The target is the archaeal large ribosomal subunit protein uL30.

Target sequence: MAYAVIRIRGRVGVRRDIADTLKMLRLHKVNHCVIIPETETFKGMLQKVKDYVTWGEIDKDTLVKLILKRGRLPGNKKVNPEIIKELTGMDVEELAEKIINGEIKLKETPLKPVFRLHPPRKGFERGGIKKPFSVGGALGYRGEKINELLEKMM

The starting design is an 80-residue helical minibinder: DLYRRMVRLLYEKMEAFRERLRAIRPSESAKSQFRDAYYDMKNEYEDLADKLPPHERRRLRIIYRREMREATREFVERMQ

The predicted pose of the binder on its target:
């Protein structure tokens, strides 16, 4: 299983240890998204940054859309199914499946390891970006609801 | 000179952005297409600005805001 992690709060007033963890996750700017494996190490990192990000289990269909719509090569070059097949030897669906099950890391592909998303259509949850998802806000673990949010941000 | 190169690149990307906007036909999807183009251009601008020190970044932002405002106005007028 893999997490999609989206940074939703900015850098002002961020403690150094939190900023370092966001940097290690490659989450330098608001609306950046990374795909990470569901490991105890990454779960620990996510708990440290939980007040700045939201995350959940990305499914294959969503990852395919994300790669095709927001995927970029060096120089911010867009991708399409033919380019993905040429560069990886796989259809985009097979590539997404292997990323989700941990057979391939996104950084091992020619794709840039960070997806730059658009702000979500219709905004975040009504509780805002300073409250956790569990109480109606945008922050923290949201499980499979991450896929709905990604659809709004791609 | 890095700043001059970033300004040149910004104008090139703004022209491509304007061409993208000109290709948008009046339709139910025109607003969605504009939104996509707008945020793609904003991301391009941020990449250029991030390569500059703060003083030059501020100067580039002035150019970007002016060009974006003008391109947006042209699009809105054409959709009317």
């Amino acid at each position: 299983m893999a997490y999609a992690v989206i940074r939703i709060r900015g850098r002002v007033g961020v403690r150094r240890d939190i900023a370092d963890t966001l940097k290690m996750l490659r989450l330098h700017k608001v609306n950046h998204c990374v795909i990470i494996p569901e490991t105890e190490t990454f779960k620990g990192m996510l708990q440290k940054v939980k007040d700045y990000v939201t995350w959940g289990e990305i499914d294959k269909d969503t990852l395919v859309k994300l790669i095709l719509k927001r995927g970029r090569l060096p120089g911010n070059k867009k991708v399409n199914p033919e380019i993905i097949k040429e560069l990886t030897g796989m259809d985009v669906e097979e590539l997404a499946e292997k990323i989700i099950n941990g057979e391939i890391k996104l950084k091992e592909t020619p794709l840039k390891p960070v997806f730059r998303l658009h702000p979500p259509r219709k905004g975040f949850e009504r509780g805002g970006i300073k409250k956790p998802f569990s109480v109606g806000g945008a922050l923290g673990y949201r499980g499979e609801k991450i896929n709905e949010l990604l659809e709004k941000m791609m | 000179d890095l700043y001059r190169r970033m300004v040149r690149l910004l104008y090139e990307k703004m022209e491509a952005f304007r061409e993208r906007l000109r290709a948008i036909r009046p339709s139910e999807s025109a607003k969605s297409q504009f939104r996509d183009a707008y945020y793609d251009m904003k991301n391009e601008y941020e990449d250029l600005a991030d390569k500059l020190p703060p003083h030059e970044r501020r100067r580039l932002r002035i150019i970007y805001r002016r060009e974006m405002r003008e391109a947006t106005r042209e699009f809105v007028e054409r959709m009317q």

The site on the target consists mostly of loops and is rich in positive charge, from Lys29, Arg70, Arg72, Lys78, Arg116 and Arg121. It also includes Asn76, His118 and Pro119. The binder faces it mainly with its second helix.

All structures and outcomes here are computed, and none has been checked by experiment. Each variant is made from the best design so far, called the current lead, and compared with it.

What happens with glutamate in place of Arg35 and glutamine in place of Glu44, both on the binder's second helix?

Prediction: The pair is expected to hurt badly. Arg35 originally hydrogen-bonds to the target's Pro119 backbone and rests against its Arg121, while Glu44 only grazes target Asn76. The variant cannot be placed reliably on the target, so its contacts are unknown, and neither change can be blamed alone.

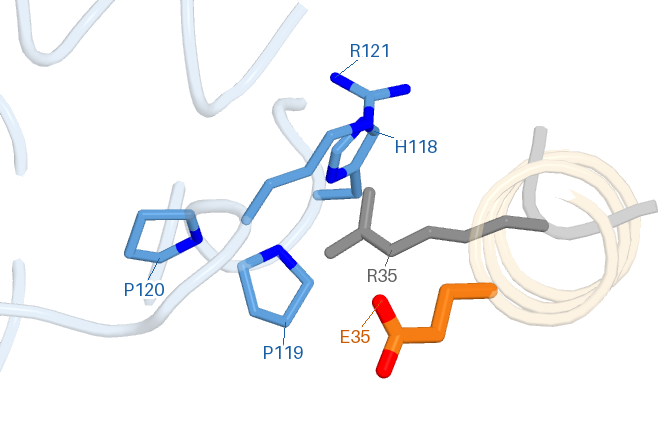
Glutamate (orange) in place of binder Arg35 (gray), with target His118, Pro119, Pro120 and Arg121 in blue. In every panel, a dashed line is a polar contact in that particular model; the text counts only contacts that most of the models share.

How does the binder fare with phenylalanine in place of Asn43, on the same helix?

Prediction: This change is predicted to boost binding greatly, and the variant becomes the current lead. Like the asparagine, Phe43 lies against target Arg116 and makes a backbone hydrogen bond to it, but it also reaches target His118. The broad ring plausibly covers these flat side chains better.

Nearby, binder Asp40 trades its hydrogen bond to target His118 for salt bridges with target Arg72 and Lys78. Binder Asp36 loses its packing against target His118 and its salt bridge with target Arg121.

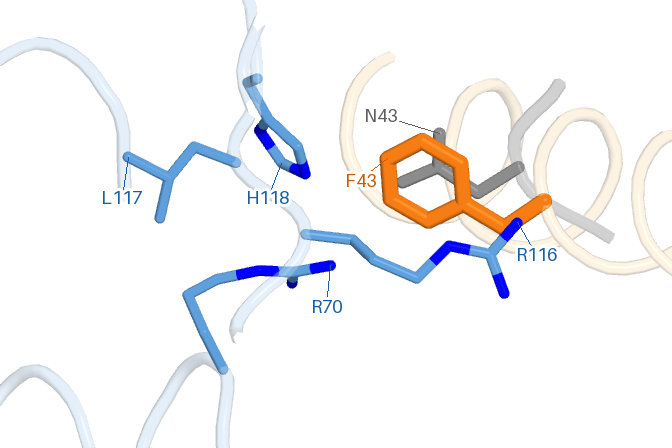
Phenylalanine in place of binder Asn43, with target Arg70, Arg116, Leu117 and His118.

What about serine in place of Asp47, one turn farther along?

Prediction: A large drop in binding is expected. Asp47 hydrogen-bonds to target Asn76 and forms a salt bridge with target Arg116. With serine, no trustworthy arrangement of the complex emerges, perhaps because a short, neutral side chain cannot serve both partners.

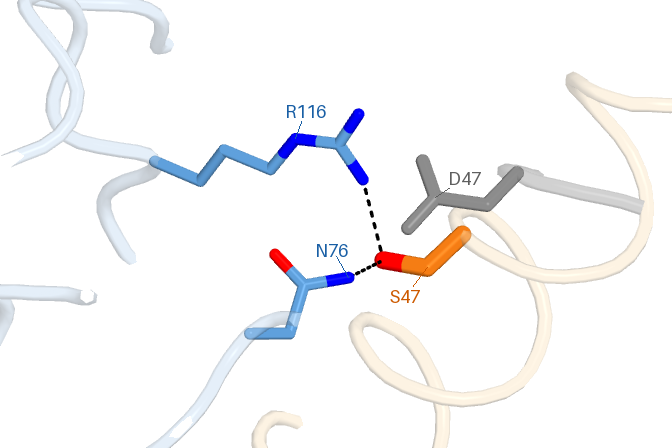
Serine in place of binder Asp47, with target Asn76 and Arg116.

And serine in place of Asp40, in the middle of that helix?

Prediction: The change is expected to hurt severely. The salt bridges with target Arg72 and Lys78 vanish, and serine finds no lasting partner. Binder Glu44 also loses a hydrogen bond to target Asn76, although binder Arg35 gains one to target His118. This basic cluster seems to need a negative charge opposite it.

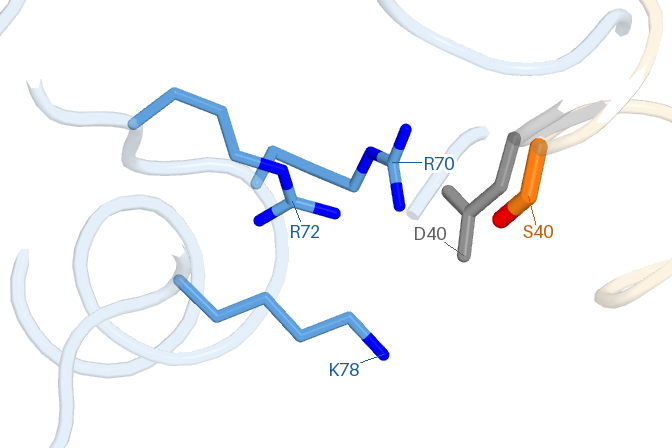
Serine in place of binder Asp40, with target Arg70, Arg72 and Lys78.

What follows from lysine in place of Pro26, in a binder loop, together with glutamate in place of Ser32, on the second helix?

Prediction: Together they are expected to help, and both pass into the current lead. Ser32 only brushes target Arg121, whereas the longer, acidic glutamate forms a salt bridge with it. Binder Arg35 also gains a hydrogen bond to target His118. Position 26 has no stable target contact either way, so the salt bridge is the likelier explanation, though this variant does not separate the changes.

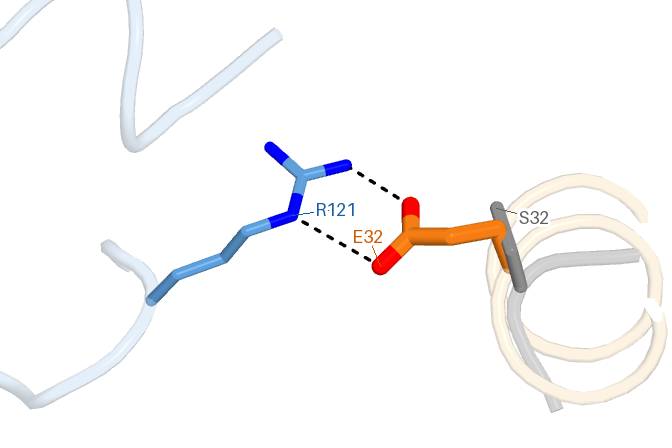
Glutamate in place of binder Ser32, with target Arg121.

What comes of aspartate in place of Glu44 and asparagine in place of Asp50, both on the second helix?

Prediction: These changes are predicted to diminish binding sharply. Shortening residue 44 reduces its hydrogen bond with target Asn76 to a glancing contact, and neutralizing residue 50 does the same to its salt bridge with target Lys29. Lost reach, lost charge or both could be responsible.

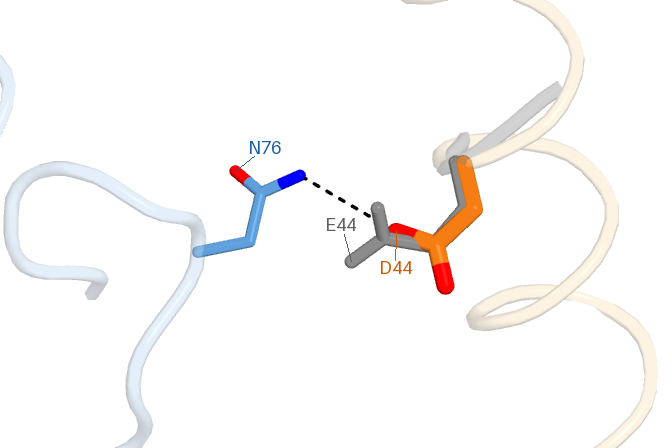
Aspartate in place of binder Glu44, with target Asn76.

What is the effect of arginine in place of Ile62, on the binder's third helix?

Prediction: Binding is expected to stay about the same, so the current lead stands. A hydrophobic side chain becomes a charged one, but neither engages the target consistently.

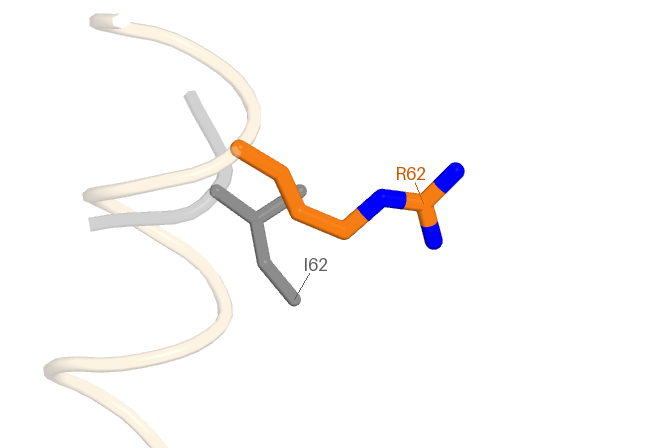
Arginine in place of binder Ile62, with no target residue near enough to show.

How about alanine in place of Arg78, near the end of that helix?

Prediction: Little difference is expected, and the change is not kept. Removing a positive charge might seem useful against a basic site, but neither arginine nor alanine has a regular target partner here.

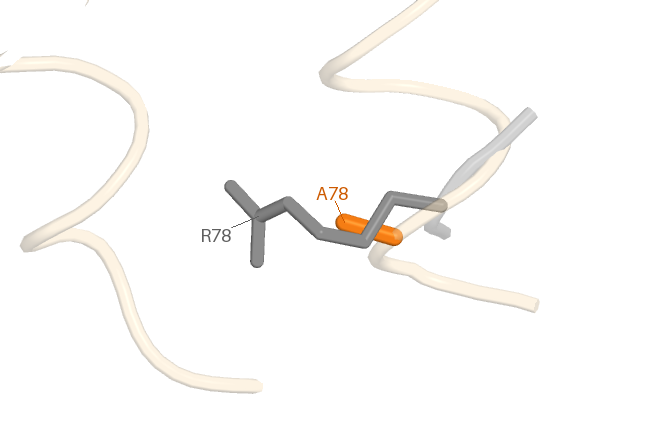
Alanine in place of binder Arg78, with no target residue close by.

What does isoleucine in place of Asp36 do on the second helix?

Prediction: It is expected to hurt a great deal. Asp36 merely skims target His118, and isoleucine packs against it. However, binder Arg35 loses both its hydrogen bond and its packing with that histidine, and binder Glu44 loses its hydrogen bond to target Asn76. The branched side chain may crowd out a more useful neighbor.

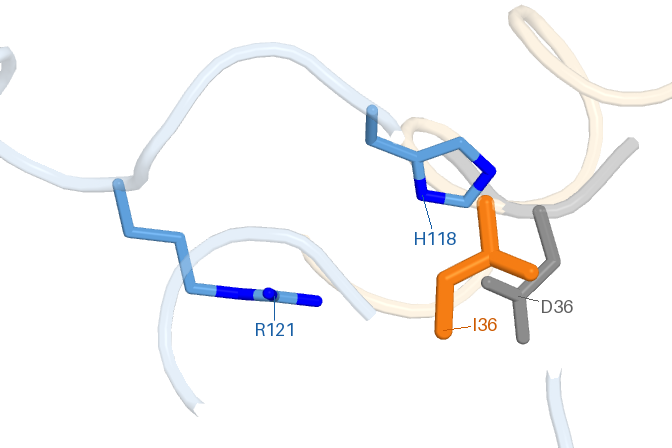
Isoleucine in place of binder Asp36, with target His118 and Arg121.

What if the first helix carries alanine in place of Glu15?

Prediction: Modelled binding is essentially unchanged, and the current lead stays. Neither residue holds a contact with the target, so trimming this acid breaks no interface salt bridge.

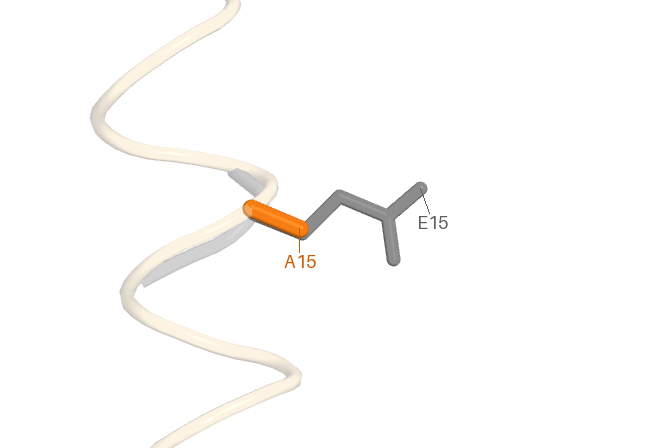
Alanine in place of binder Glu15, with no target residue in range.

How does the design respond to lysine in place of Leu9, on the first helix, plus serine in place of Pro53, in a loop?

Prediction: The pair is expected neither to help nor to hurt appreciably, and is set aside. It adds charge and frees the backbone, but at positions with no persistent target contact before or after.

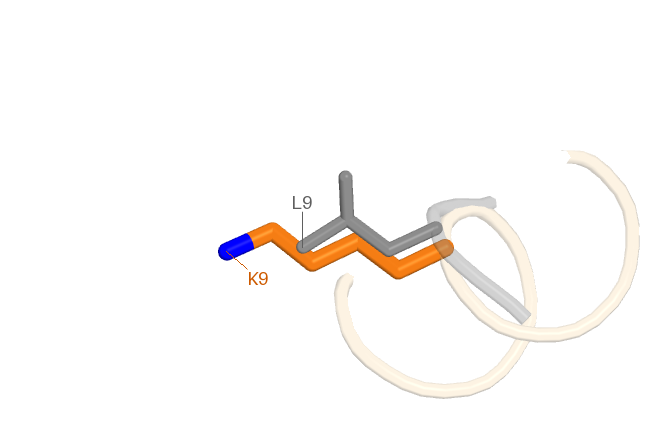
Lysine in place of binder Leu9, with no target residue nearby.

What about glutamate in place of Arg25, in a binder loop, with aspartate in place of Glu56, on the third helix?

Prediction: Computed binding remains roughly level, so neither is carried forward. The binder becomes more negative, yet neither position settles against the target in either form. Charge appears to count mainly where it meets a partner.

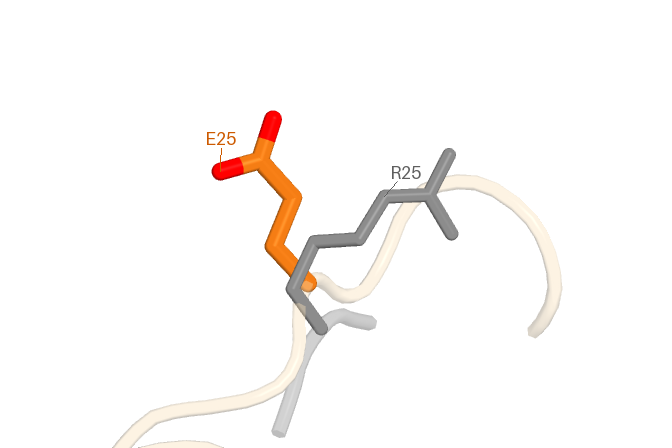
Glutamate in place of binder Arg25, with no target residue close enough to appear.

What results from glycine in place of Ser27, in the loop before the second helix?

Prediction: No real shift in binding is predicted, and the current lead remains. Glycine allows more flexibility, but like the serine it has no dependable contact with the target.

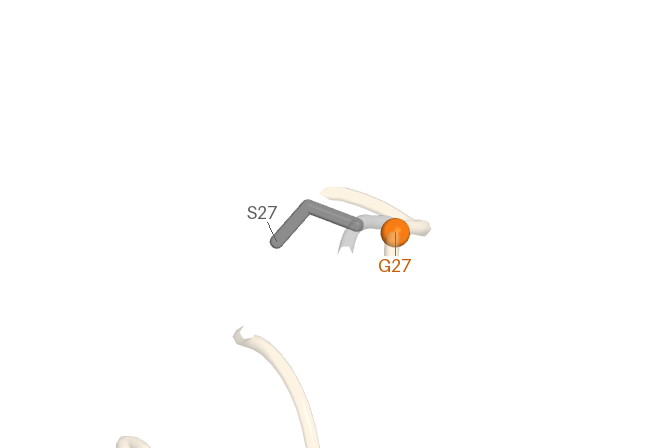
Glycine in place of binder Ser27, with no neighboring target residue to show.

What happens when the second helix has serine in place of Glu44 and tryptophan in place of Asp50?

Prediction: The combination is predicted to diminish binding greatly. Serine gives up the hydrogen bond to target Asn76, and tryptophan only grazes target Lys29, where aspartate forms a salt bridge. A new salt bridge between binder Glu46 and target Arg116 apparently cannot compensate. The two positions again change together, so their separate shares are unknown.

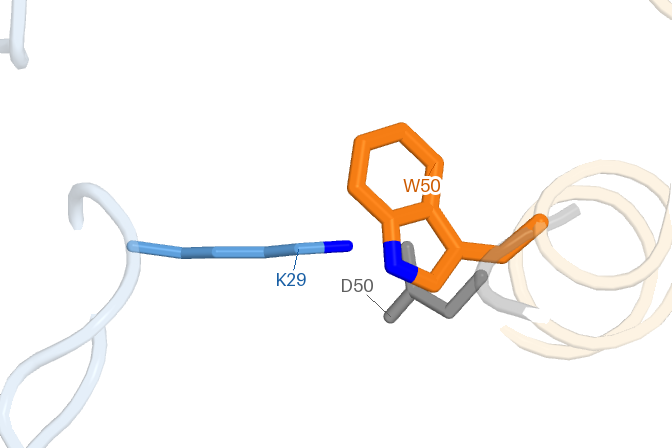
Tryptophan in place of binder Asp50, with target Lys29.

How does tyrosine in place of Glu32 fare, early in the second helix?

Prediction: Expect it to hurt heavily. The ring lies against target Arg121, but the salt bridge is gone. Binder Asp36 gains packing against target His118, while binder Glu44 loses its hydrogen bond to target Asn76. Taken with the earlier serine, this suggests that position 32 benefits from negative charge more than from size.

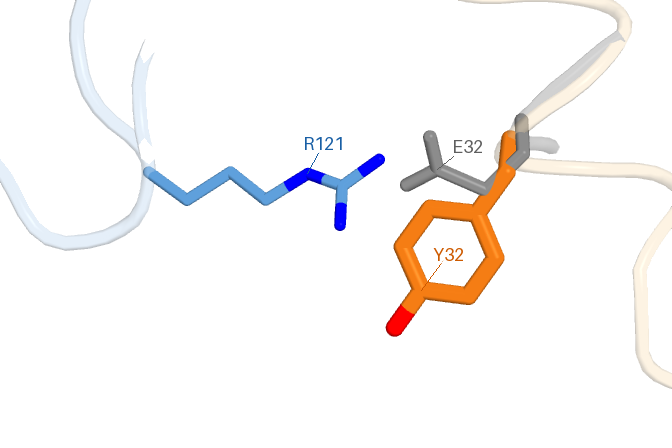
Tyrosine in place of binder Glu32, with target Arg121.

What does aspartate in place of Arg35 do, one turn along?

Prediction: A steep loss of binding is predicted. Arg35 sits near the like-charged target Arg121, so an acid might look attractive. Yet the arginine packs against the target's Arg121 and His118, and hydrogen-bonds to that histidine and to the target backbone at Pro119 and Met154. Aspartate scarcely reaches Arg121. Binder Phe43 also loses its packing with His118, though binder Asp36 gains a salt bridge with target Arg70. Arginine's length and hydrogen-bond donors probably outweigh the repulsion, which also fits the variant with glutamate here.

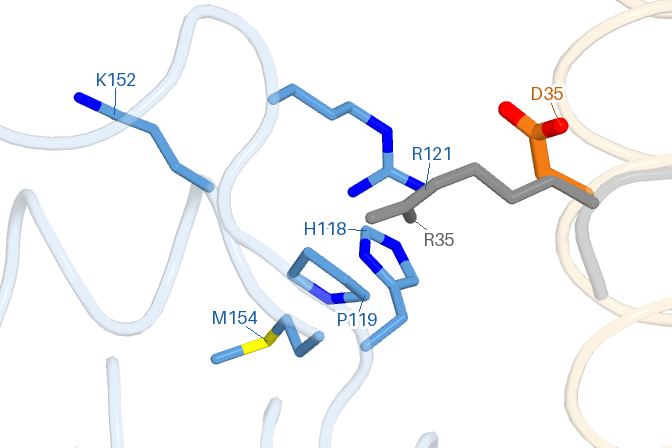
Aspartate in place of binder Arg35, with target His118, Pro119, Arg121, Lys152 and Met154.

The best design overall has lysine in place of Pro26, glutamate in place of Ser32 and phenylalanine in place of Asn43. Its interface is modelled with confidence, and it is predicted to bind far better than the start.

Final sequence: DLYRRMVRLLYEKMEAFRERLRAIRKSESAKEQFRDAYYDMKFEYEDLADKLPPHERRRLRIIYRREMREATREFVERMQ

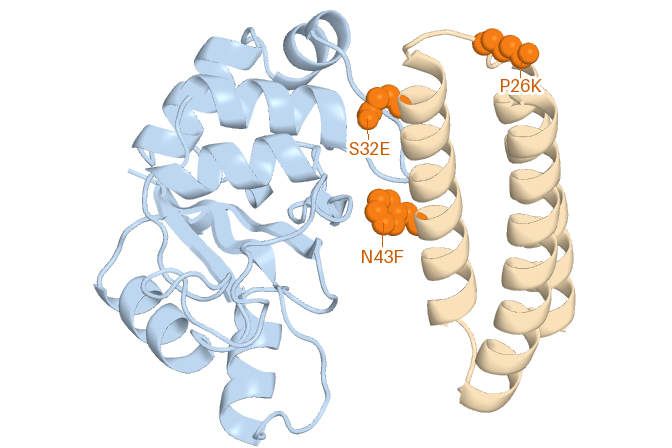
The final complex, with the target pale blue, the binder pale orange and the side chains that differ from the start as orange spheres.

Against this target, the predictions favor a second helix with precisely placed acids. Binder Glu32 meets target Arg121, binder Asp40 meets target Arg70, Arg72 and Lys78, and binder Asp47 meets target Asn76 and Arg116. Binder Glu44 and Asp50, facing target Asn76 and Lys29, are best kept too, although neither is tested alone. Around target His118, the favored binder offers an aromatic ring at 43 and a long hydrogen-bond donor, arginine, at 35. Binder Tyr39 also packs there but is never varied.

The predictions argue against replacing the paired acids with neutral residues, putting an acid at 35, or placing a branched hydrophobic residue at 36. The changes tried only away from the interface make little difference.